The target is a ParE-like toxin domain protein from a bacterial type II toxin-antitoxin system. Its sequence is: MKTSFKRPFAQYVKKATKPLRLAIEDEVEMICETPEIGELKAGDLADVRVYKFRFNQQEYLIAYRSPTRNTPVEFMIIDFYQIGTHENFYDKLKQYLRHDKNPREI

The site spans an N-terminal strand, the helices that follow it and the C-terminal tail. The starting design is a helical minibinder of 93 residues: GESLRERAIQARSNVVDAPDEELLAAVQAFADAARAYLVEEFGLDRSPEEVVEAAKEAVRESYEGDPSIFFELMGNEEALLNFLIEKIREALQ

Co-folded model of the target and the binder:
Amino acid sequence: MKTSFKRPFAQYVKKATKPLRLAIEDEVEMICETPEIGELKAGDLADVRVYKFRFNQQEYLIAYRSPTRNTPVEFMIIDFYQIGTHENFYDKLKQYLRHDKNPREI
Amino acid sequence: GESLRERAIQARSNVVDAPDEELLAAVQAFADAARAYLVEEFGLDRSPEEVVEAAKEAVRESYEGDPSIFFELMGNEEALLNFLIEKIREALQ
């Protein structure tokens, strides 16, 4: 299993408090063990899953994509796009996914 | 004042914080700062182009791989800098 942490996710994790960062790590590990745990989205967010968890009485969302169930485990890569609270989460995610094609070319 | 190490730490932080349209420039600035530090600290003698390509790969690797290593690195800016500098050194050997 391989992972990829996109910049909105990484930037949020960098600025998170240590307790929150540890909680996010635990939930990322859960997603890696069971990629289907998040709710599969449709429309503009086709193939994106969103997983919800609570920490310190606040609900957090993690947006990610995983290969289909037919992908051999050695080729599975889980792309983590975004983490945050509910406010503007989906609008920010849609904006990121539309713009990701150009600025990420290193 | 700013040591070369402190400049590299700031330049790496700028890569993490850069908006998408500034990301390539931030990686270029990180490569310049890392080269200056590696020249001073270890006597590195490589072309700027070699350092830029190594820095791009090291930055990419900081966001990929084992989740537990990622969270350790993101929680400690100095550890992440050391990781990136070491990856650049390895790529240039």
């Amino acid at each position: 299993m391989k992972t990829s942490f996109k910049r909105p996710f990484a930037q949020y994790v960098k600025k998170a408090t240590k307790p929150l960062r540890l909680a996010i790590e635990d939930e990322v590990e859960m997603i890696c063990e069971t990629p289907e745990i998040g709710e599969l989205k449709a429309g503009d967010l086709a193939d994106v899953r969103v997983y919800k968890f609570r920490f310190n009485q606040q609900e957090y969302l993690i947006a990610y994509r995983s290969p289909t169930r037919n992908t051999p485990v050695e080729f599975m890569i889980i792309d983590f796009y975004q983490i945050g609270t509910h406010e503007n989460f989906y609008d920010k995610l849609k904006q990121y996914l539309r713009h990701d094609k150009n600025p990420r070319e290193i | 004042g700013e040591s070369l190490r402190e400049r590299a730490i700031q330049a790496r932080s700028n890569v993490v914080d850069a908006p998408d349209e500034e990301l390539l420039a931030a990686v270029q600035a990180f490569a310049d700062a890392a080269r200056a530090y590696l020249v001073e600290e270890f006597g590195l003698d490589r072309s700027p182009e070699e350092v830029v390509e190594a820095a791009k790969e090291a930055v990419r690797e900081s966001y990929e791989g084992d989740p537990s290593i990622f969270f350790e690195l993101m929680g400690n800016e100095e550890a992440l800098l050391n990781f990136l500098i070491e990856k650049i050194r390895e790529a240039l050997q």

All structures and binding effects here come from computation, not experiment. Each variant makes one or more swaps in the working design, meaning the best binder so far.

What consequence does A18E have for binding, given that this loop alanine hydrogen-bonds through its backbone to the target's Arg7? Predicted binding becomes far weaker, with no reliable placement of the binder. Although glutamate can pair with arginine, its charge or size may be hard to accommodate here.

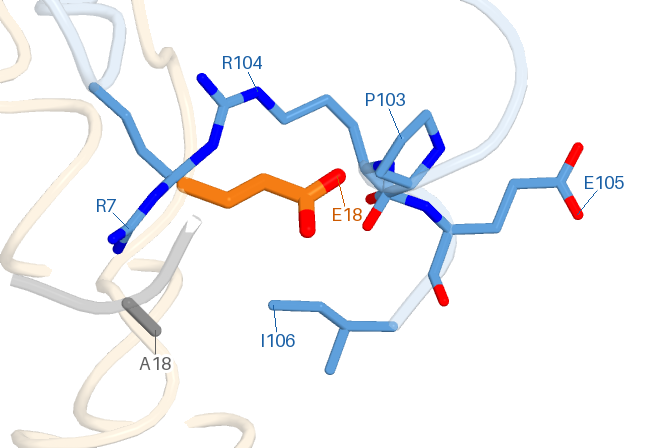
A18E overlaid on the earlier pose near target Arg7 and Pro103 to Ile106, with the old side chain gray, the new one orange and target residues blue. Only one of the repeated predictions is pictured each time, with dashes for its possible hydrogen bonds; the discussion ignores those that don't recur across predictions.

Is it true that S13D+E64S+M74A+E77M would leave binding unaffected? Binder Ser13 and Glu77 hold target Lys14 by a hydrogen bond and a salt bridge, Glu64 grazes target Thr3 and Ser4, and Met74 rests on target Val13. No, binding is predicted to drop sharply, and no clear complex forms. Losing both a charge pair and nonpolar packing could explain it, though no swap is isolated.

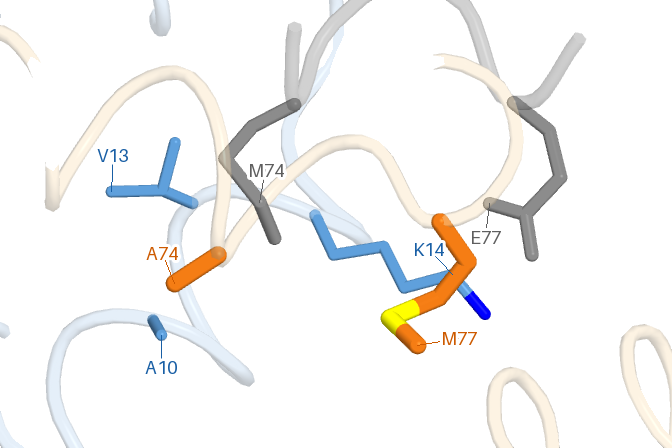
M74A and E77M overlaid on the earlier pose, with target Ala10, Val13 and Lys14.

Does D20N+R60L+Y63I+M74E do anything to binding? Binder Asp20 skims target Arg7 and Tyr96, and Arg60 hydrogen-bonds to the backbone of target Ile106. Binder Tyr63 pairs backbones with target Phe5 and touches target Ala10, while Met74 meets target Val13. Yes, it greatly weakens modelled binding and leaves the docking uncertain. A charge beside the nonpolar valine is one possible cause among several.

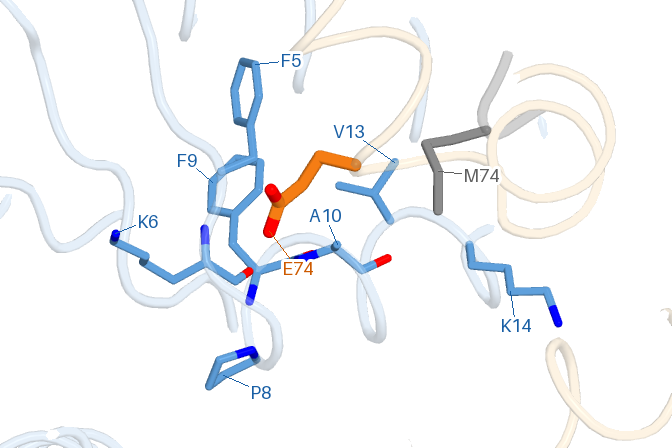
M74E overlaid on the earlier pose, with target residues including Phe9, Ala10, Val13 and Lys14.

If D20E went into the binder's second helix, where the aspartate lightly touches target Arg7 and Tyr96, would the complex be more or less stable? Much less stable, by prediction, with no dependable pose. Such faint contacts do not explain so large an effect.

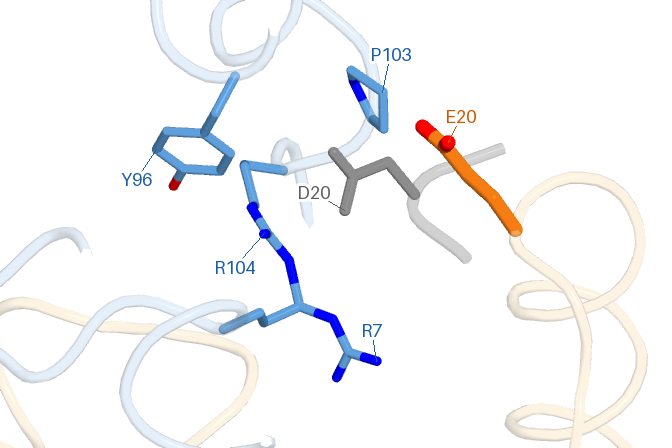
D20E overlaid on the earlier pose, with target Arg7, Tyr96, Pro103 and Arg104.

What follows from E77R, which replaces the fifth-helix glutamate salt-bridged to target Lys14? Computed binding becomes far weaker, and the binder finds no settled position. An attraction has probably turned into repulsion between two positive side chains.

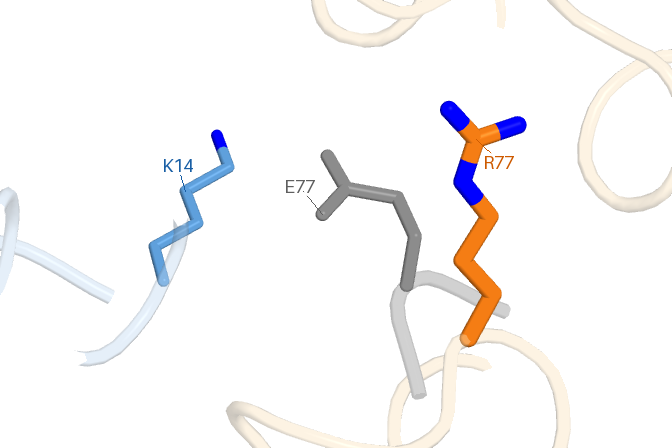
E77R with target Lys14.

Would M74G, at the fourth-helix methionine lying against target Val13, leave binding unaffected? No, predicted binding falls steeply, without a convincing docked structure. Glycine offers no side chain to cover the valine and may also loosen the helix.

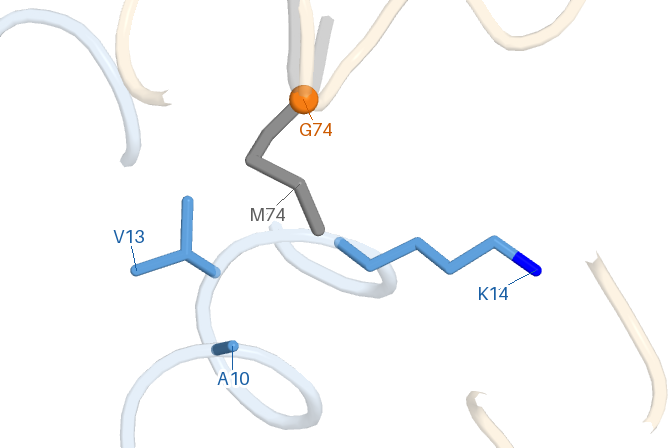
M74G overlaid on the earlier pose, with target Ala10, Val13 and Lys14.

Does I69M do anything at all, when this fourth-helix isoleucine has no lasting contact with the target? Yes, it strengthens predicted binding and enters the working design. The methionine makes no lasting contact either, so the benefit may be indirect, perhaps through the binder's own packing.

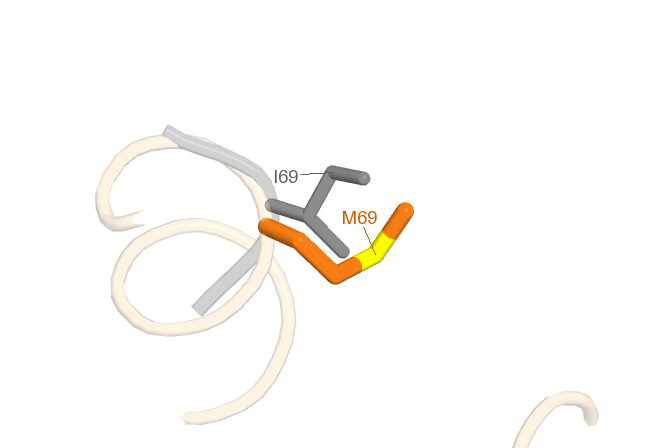
I69M, with no target residue close enough to draw.

If E77D went in, would the complex be more or less stable? In the new working design, Glu77 no longer contacts the target consistently. The modelled complex is more stable, and the swap is kept. Binder Asp77 only just reaches target Lys14, and binder Arg12 now brings a like charge near that lysine. An acid plausibly suits the spot, but these contacts do not account for the gain.

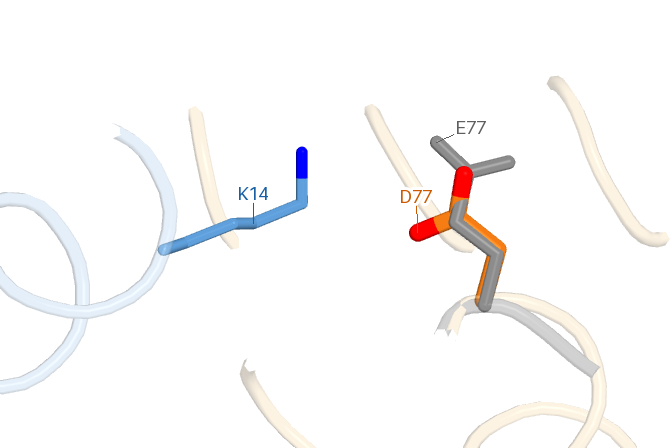
E77D with target Lys14.

What consequence does E2L+R12A+D66S+I88M have? Binder Glu2 and Ile88 make no persistent target contact, Arg12 sits near target Lys14, and Asp66 brushes target Thr3. Predicted binding becomes stronger, and all four swaps carry forward. Binder Ser66 still brushes the threonine, while the other new residues have no regular partner on the target. Binder Asp77 gains a salt bridge to target Lys14 and Asp20 settles against target Arg104, though Val16 loses its backbone bond to target Arg7. Removing a positive charge near the lysine may help, but the credit belongs to the group.

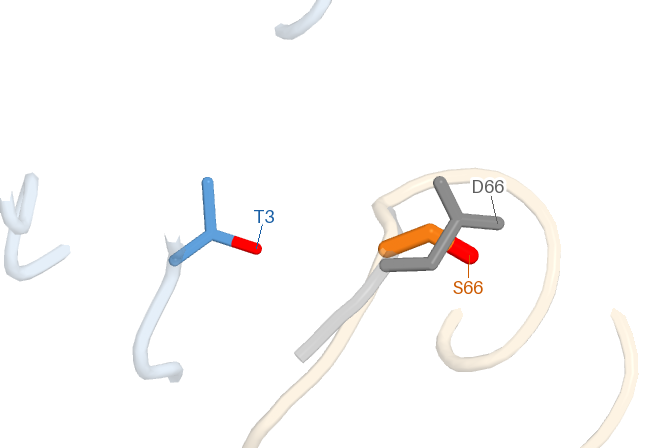
D66S with target Thr3.

Is binding indifferent to S13Q+V16D+K56F+F71I? Binder Ser13 hydrogen-bonds to target Lys14, Val16 engages target Gln11 and Lys14, and Lys56 leans on target Ile106. Binder Phe71 nestles among target Phe5, Val13, Arg21, Ile24, Glu25 and Val28. No, expected binding drops a long way, and the pose becomes unreliable. Isoleucine may fill the ring's pocket poorly, although any of the swaps could contribute.

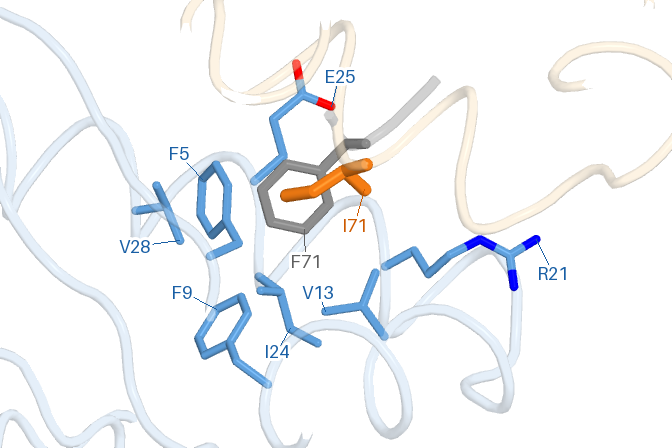
F71I with target Phe5, Phe9, Val13, Arg21, Ile24, Glu25 and Val28.

Does Y63A do anything to binding? This third-helix tyrosine pairs backbones with target Phe5 and lies against target Arg7 and Ala10. Not really: the prediction is about the same, and the working design stays. Alanine keeps the backbone bond, suggesting that the ring is dispensable. Binder Val16 regains its bond to target Arg7, while Asp20 leaves target Arg104.

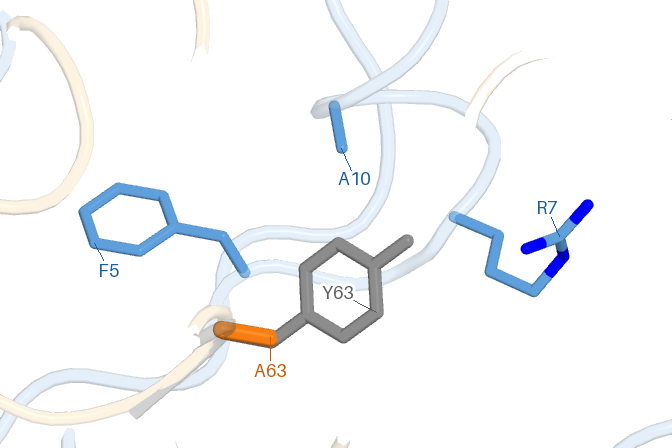
Y63A with target Phe5, Arg7 and Ala10.

With S68A, at a fourth-helix serine grazing target Glu25, would the complex be more or less stable? About equally stable in the model, so the swap is not kept. Alanine only skims target Glu25 and Glu29, and this peripheral position seems not to need a hydroxyl.

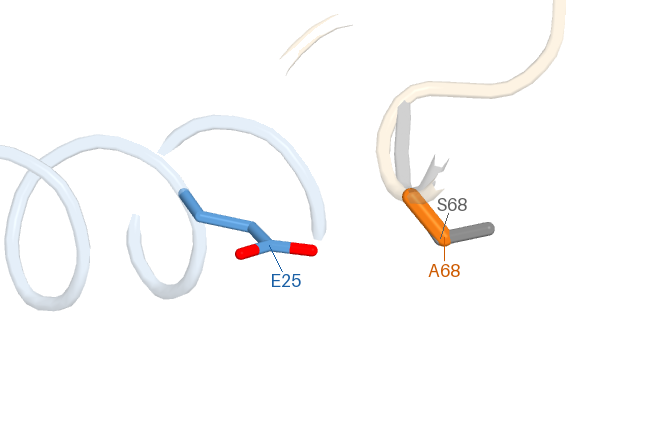
S68A with target Glu25.

What does D20E do now that binder Asp20 forms a salt bridge with target Arg7 and rests on target Arg104? Predicted binding is essentially unchanged, and aspartate stays. Glutamate keeps the bridge and lies along target Arg7, while binder Arg60 and Glu64 pick up contacts with target Arg104. The same swap was very costly in the starting design, so its effect appears to depend on the surrounding sequence.

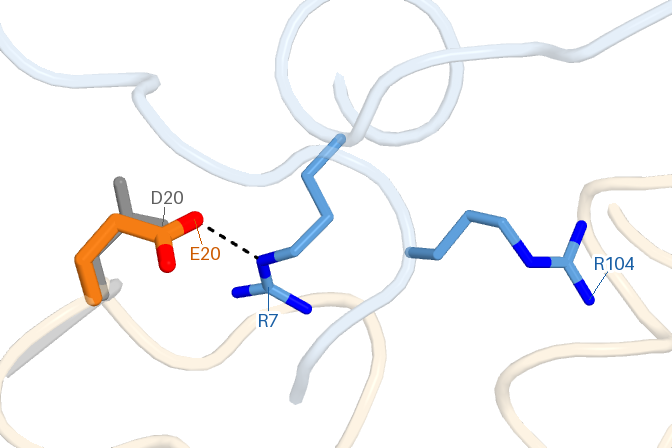
D20E with target Arg7 and Arg104.

Is it true that V59A, at a third-helix valine touching target Ile106, would leave binding unaffected? Yes, computed binding hardly moves, and the working design stands. Alanine loses that contact and binder Asp20 leaves target Arg104, while binder Asp17 gains a backbone bond to target Gln11. Other binder side chains probably cover the isoleucine well enough.

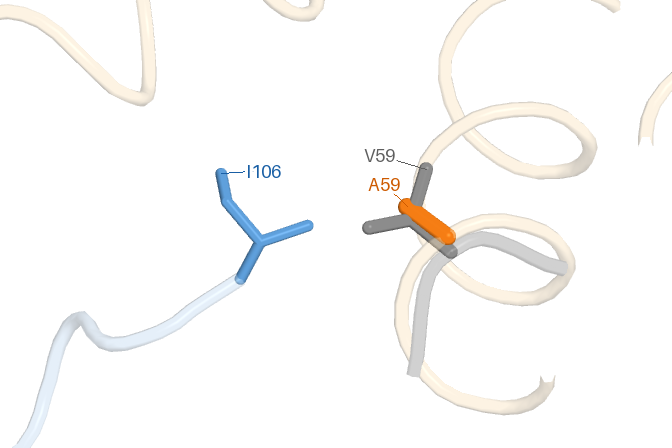
V59A with target Ile106.

Does V15R+V16Q+A18E+F70L affect binding? The backbones of binder Val15, Val16 and Ala18 together hold target Arg7 and Gln11, with Val16 also lying against target Gln11 and Lys14. Binder Phe70 covers target Phe5, Phe9, Ala10 and Val13. Yes, it severely weakens predicted binding, and no trustworthy arrangement emerges. A18E was harmful alone in the starting design and is a suspect, but losing the valines or the ring may also matter.

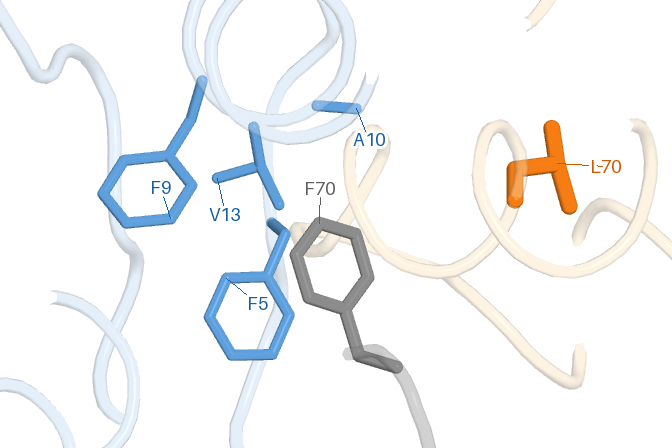
F70L overlaid on the earlier pose, with target Phe5, Phe9, Ala10 and Val13.

Would V15F+D17E+A18W+Y63S make the complex more or less stable? Binder Val15 and Ala18 make backbone bonds to target Arg7, the latter also to target Gln11. Binder Asp17 forms a salt bridge with target Lys14, and Tyr63 meets target Phe5, Arg7 and Ala10. The modelled complex is far less stable. Those backbone bonds survive, but binder Glu17 lacks the salt bridge, though it touches target Lys14 and Lys15 and makes a backbone bond to target Gln11. Binder Val16, Asp20 and Val27 lose their packing against target Gln11, Arg104 and Ile106, respectively. The lost bridge or the bulky new rings may be responsible.

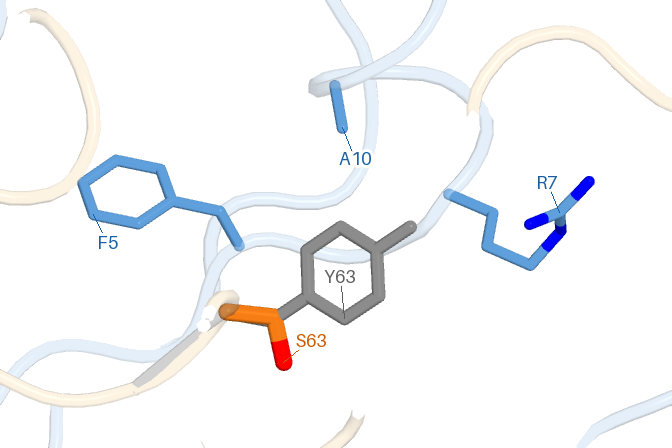
Y63S with target Phe5, Arg7 and Ala10.

What consequence does Y63L have, at the tyrosine that pairs with target Phe5 and touches target Arg7 and Ala10? Essentially none for predicted binding, so tyrosine stays. Leucine retains only the backbone bond, and binder Leu24 replaces Val59 against target Ile106. As with alanine, the main chain seems to suffice.

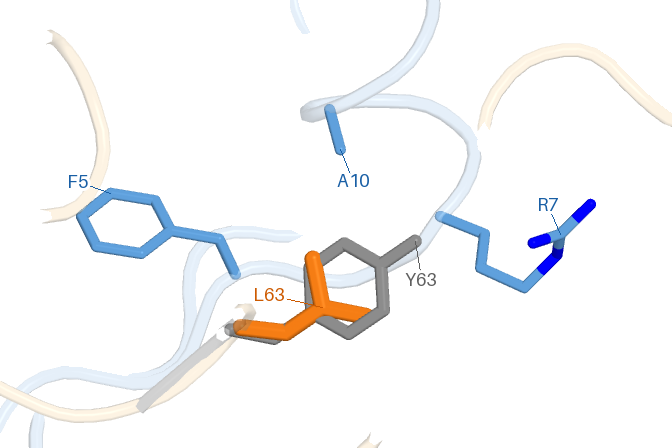
Y63L with target Phe5, Arg7 and Ala10.

The best design overall carries E2L+R12A+D66S+I69M+E77D+I88M and is predicted to bind far better than the start, with a confidently modelled interface: GLSLRERAIQAASNVVDAPDEELLAAVQAFADAARAYLVEEFGLDRSPEEVVEAAKEAVRESYEGSPSMFFELMGNDEALLNFLIEKMREALQ

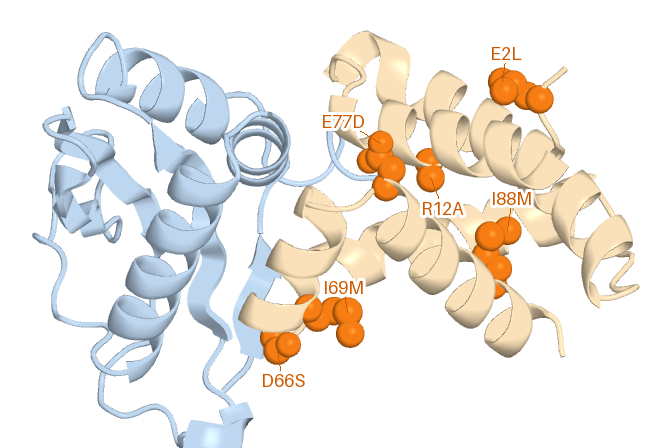
The final complex, with the target pale blue, the binder pale orange and side chains that differ from the start as orange spheres.

The predictions favor a nonpolar patch on the binder's fourth helix, where Pro67, Phe70, Phe71 and Met74 cover the target's surface around Phe5, Ala10, Val13 and Val28. Keeping large hydrophobic side chains at 70, 71 and 74 looks safest, though only 74 was changed alone. They also favor polar and acidic partners for the target's positive charges: binder Ser13, Asp17 and Asp77 around target Lys14, and binder Asp20 beside target Arg7.

Backbone hydrogen bonds complete the modelled interface, from binder Val15, Val16 and Ala18 to target Arg7 and Gln11, and from binder position 63 to target Phe5. Binder positions 59, 63 and 68 each tolerate alanine, and methionine is preferred to isoleucine at 69. The predictions argue against positive charge near target Lys14, glycine at binder position 74, glutamate at 18 and, less certainly, bulky or charged replacements for the valines at 15 and 16.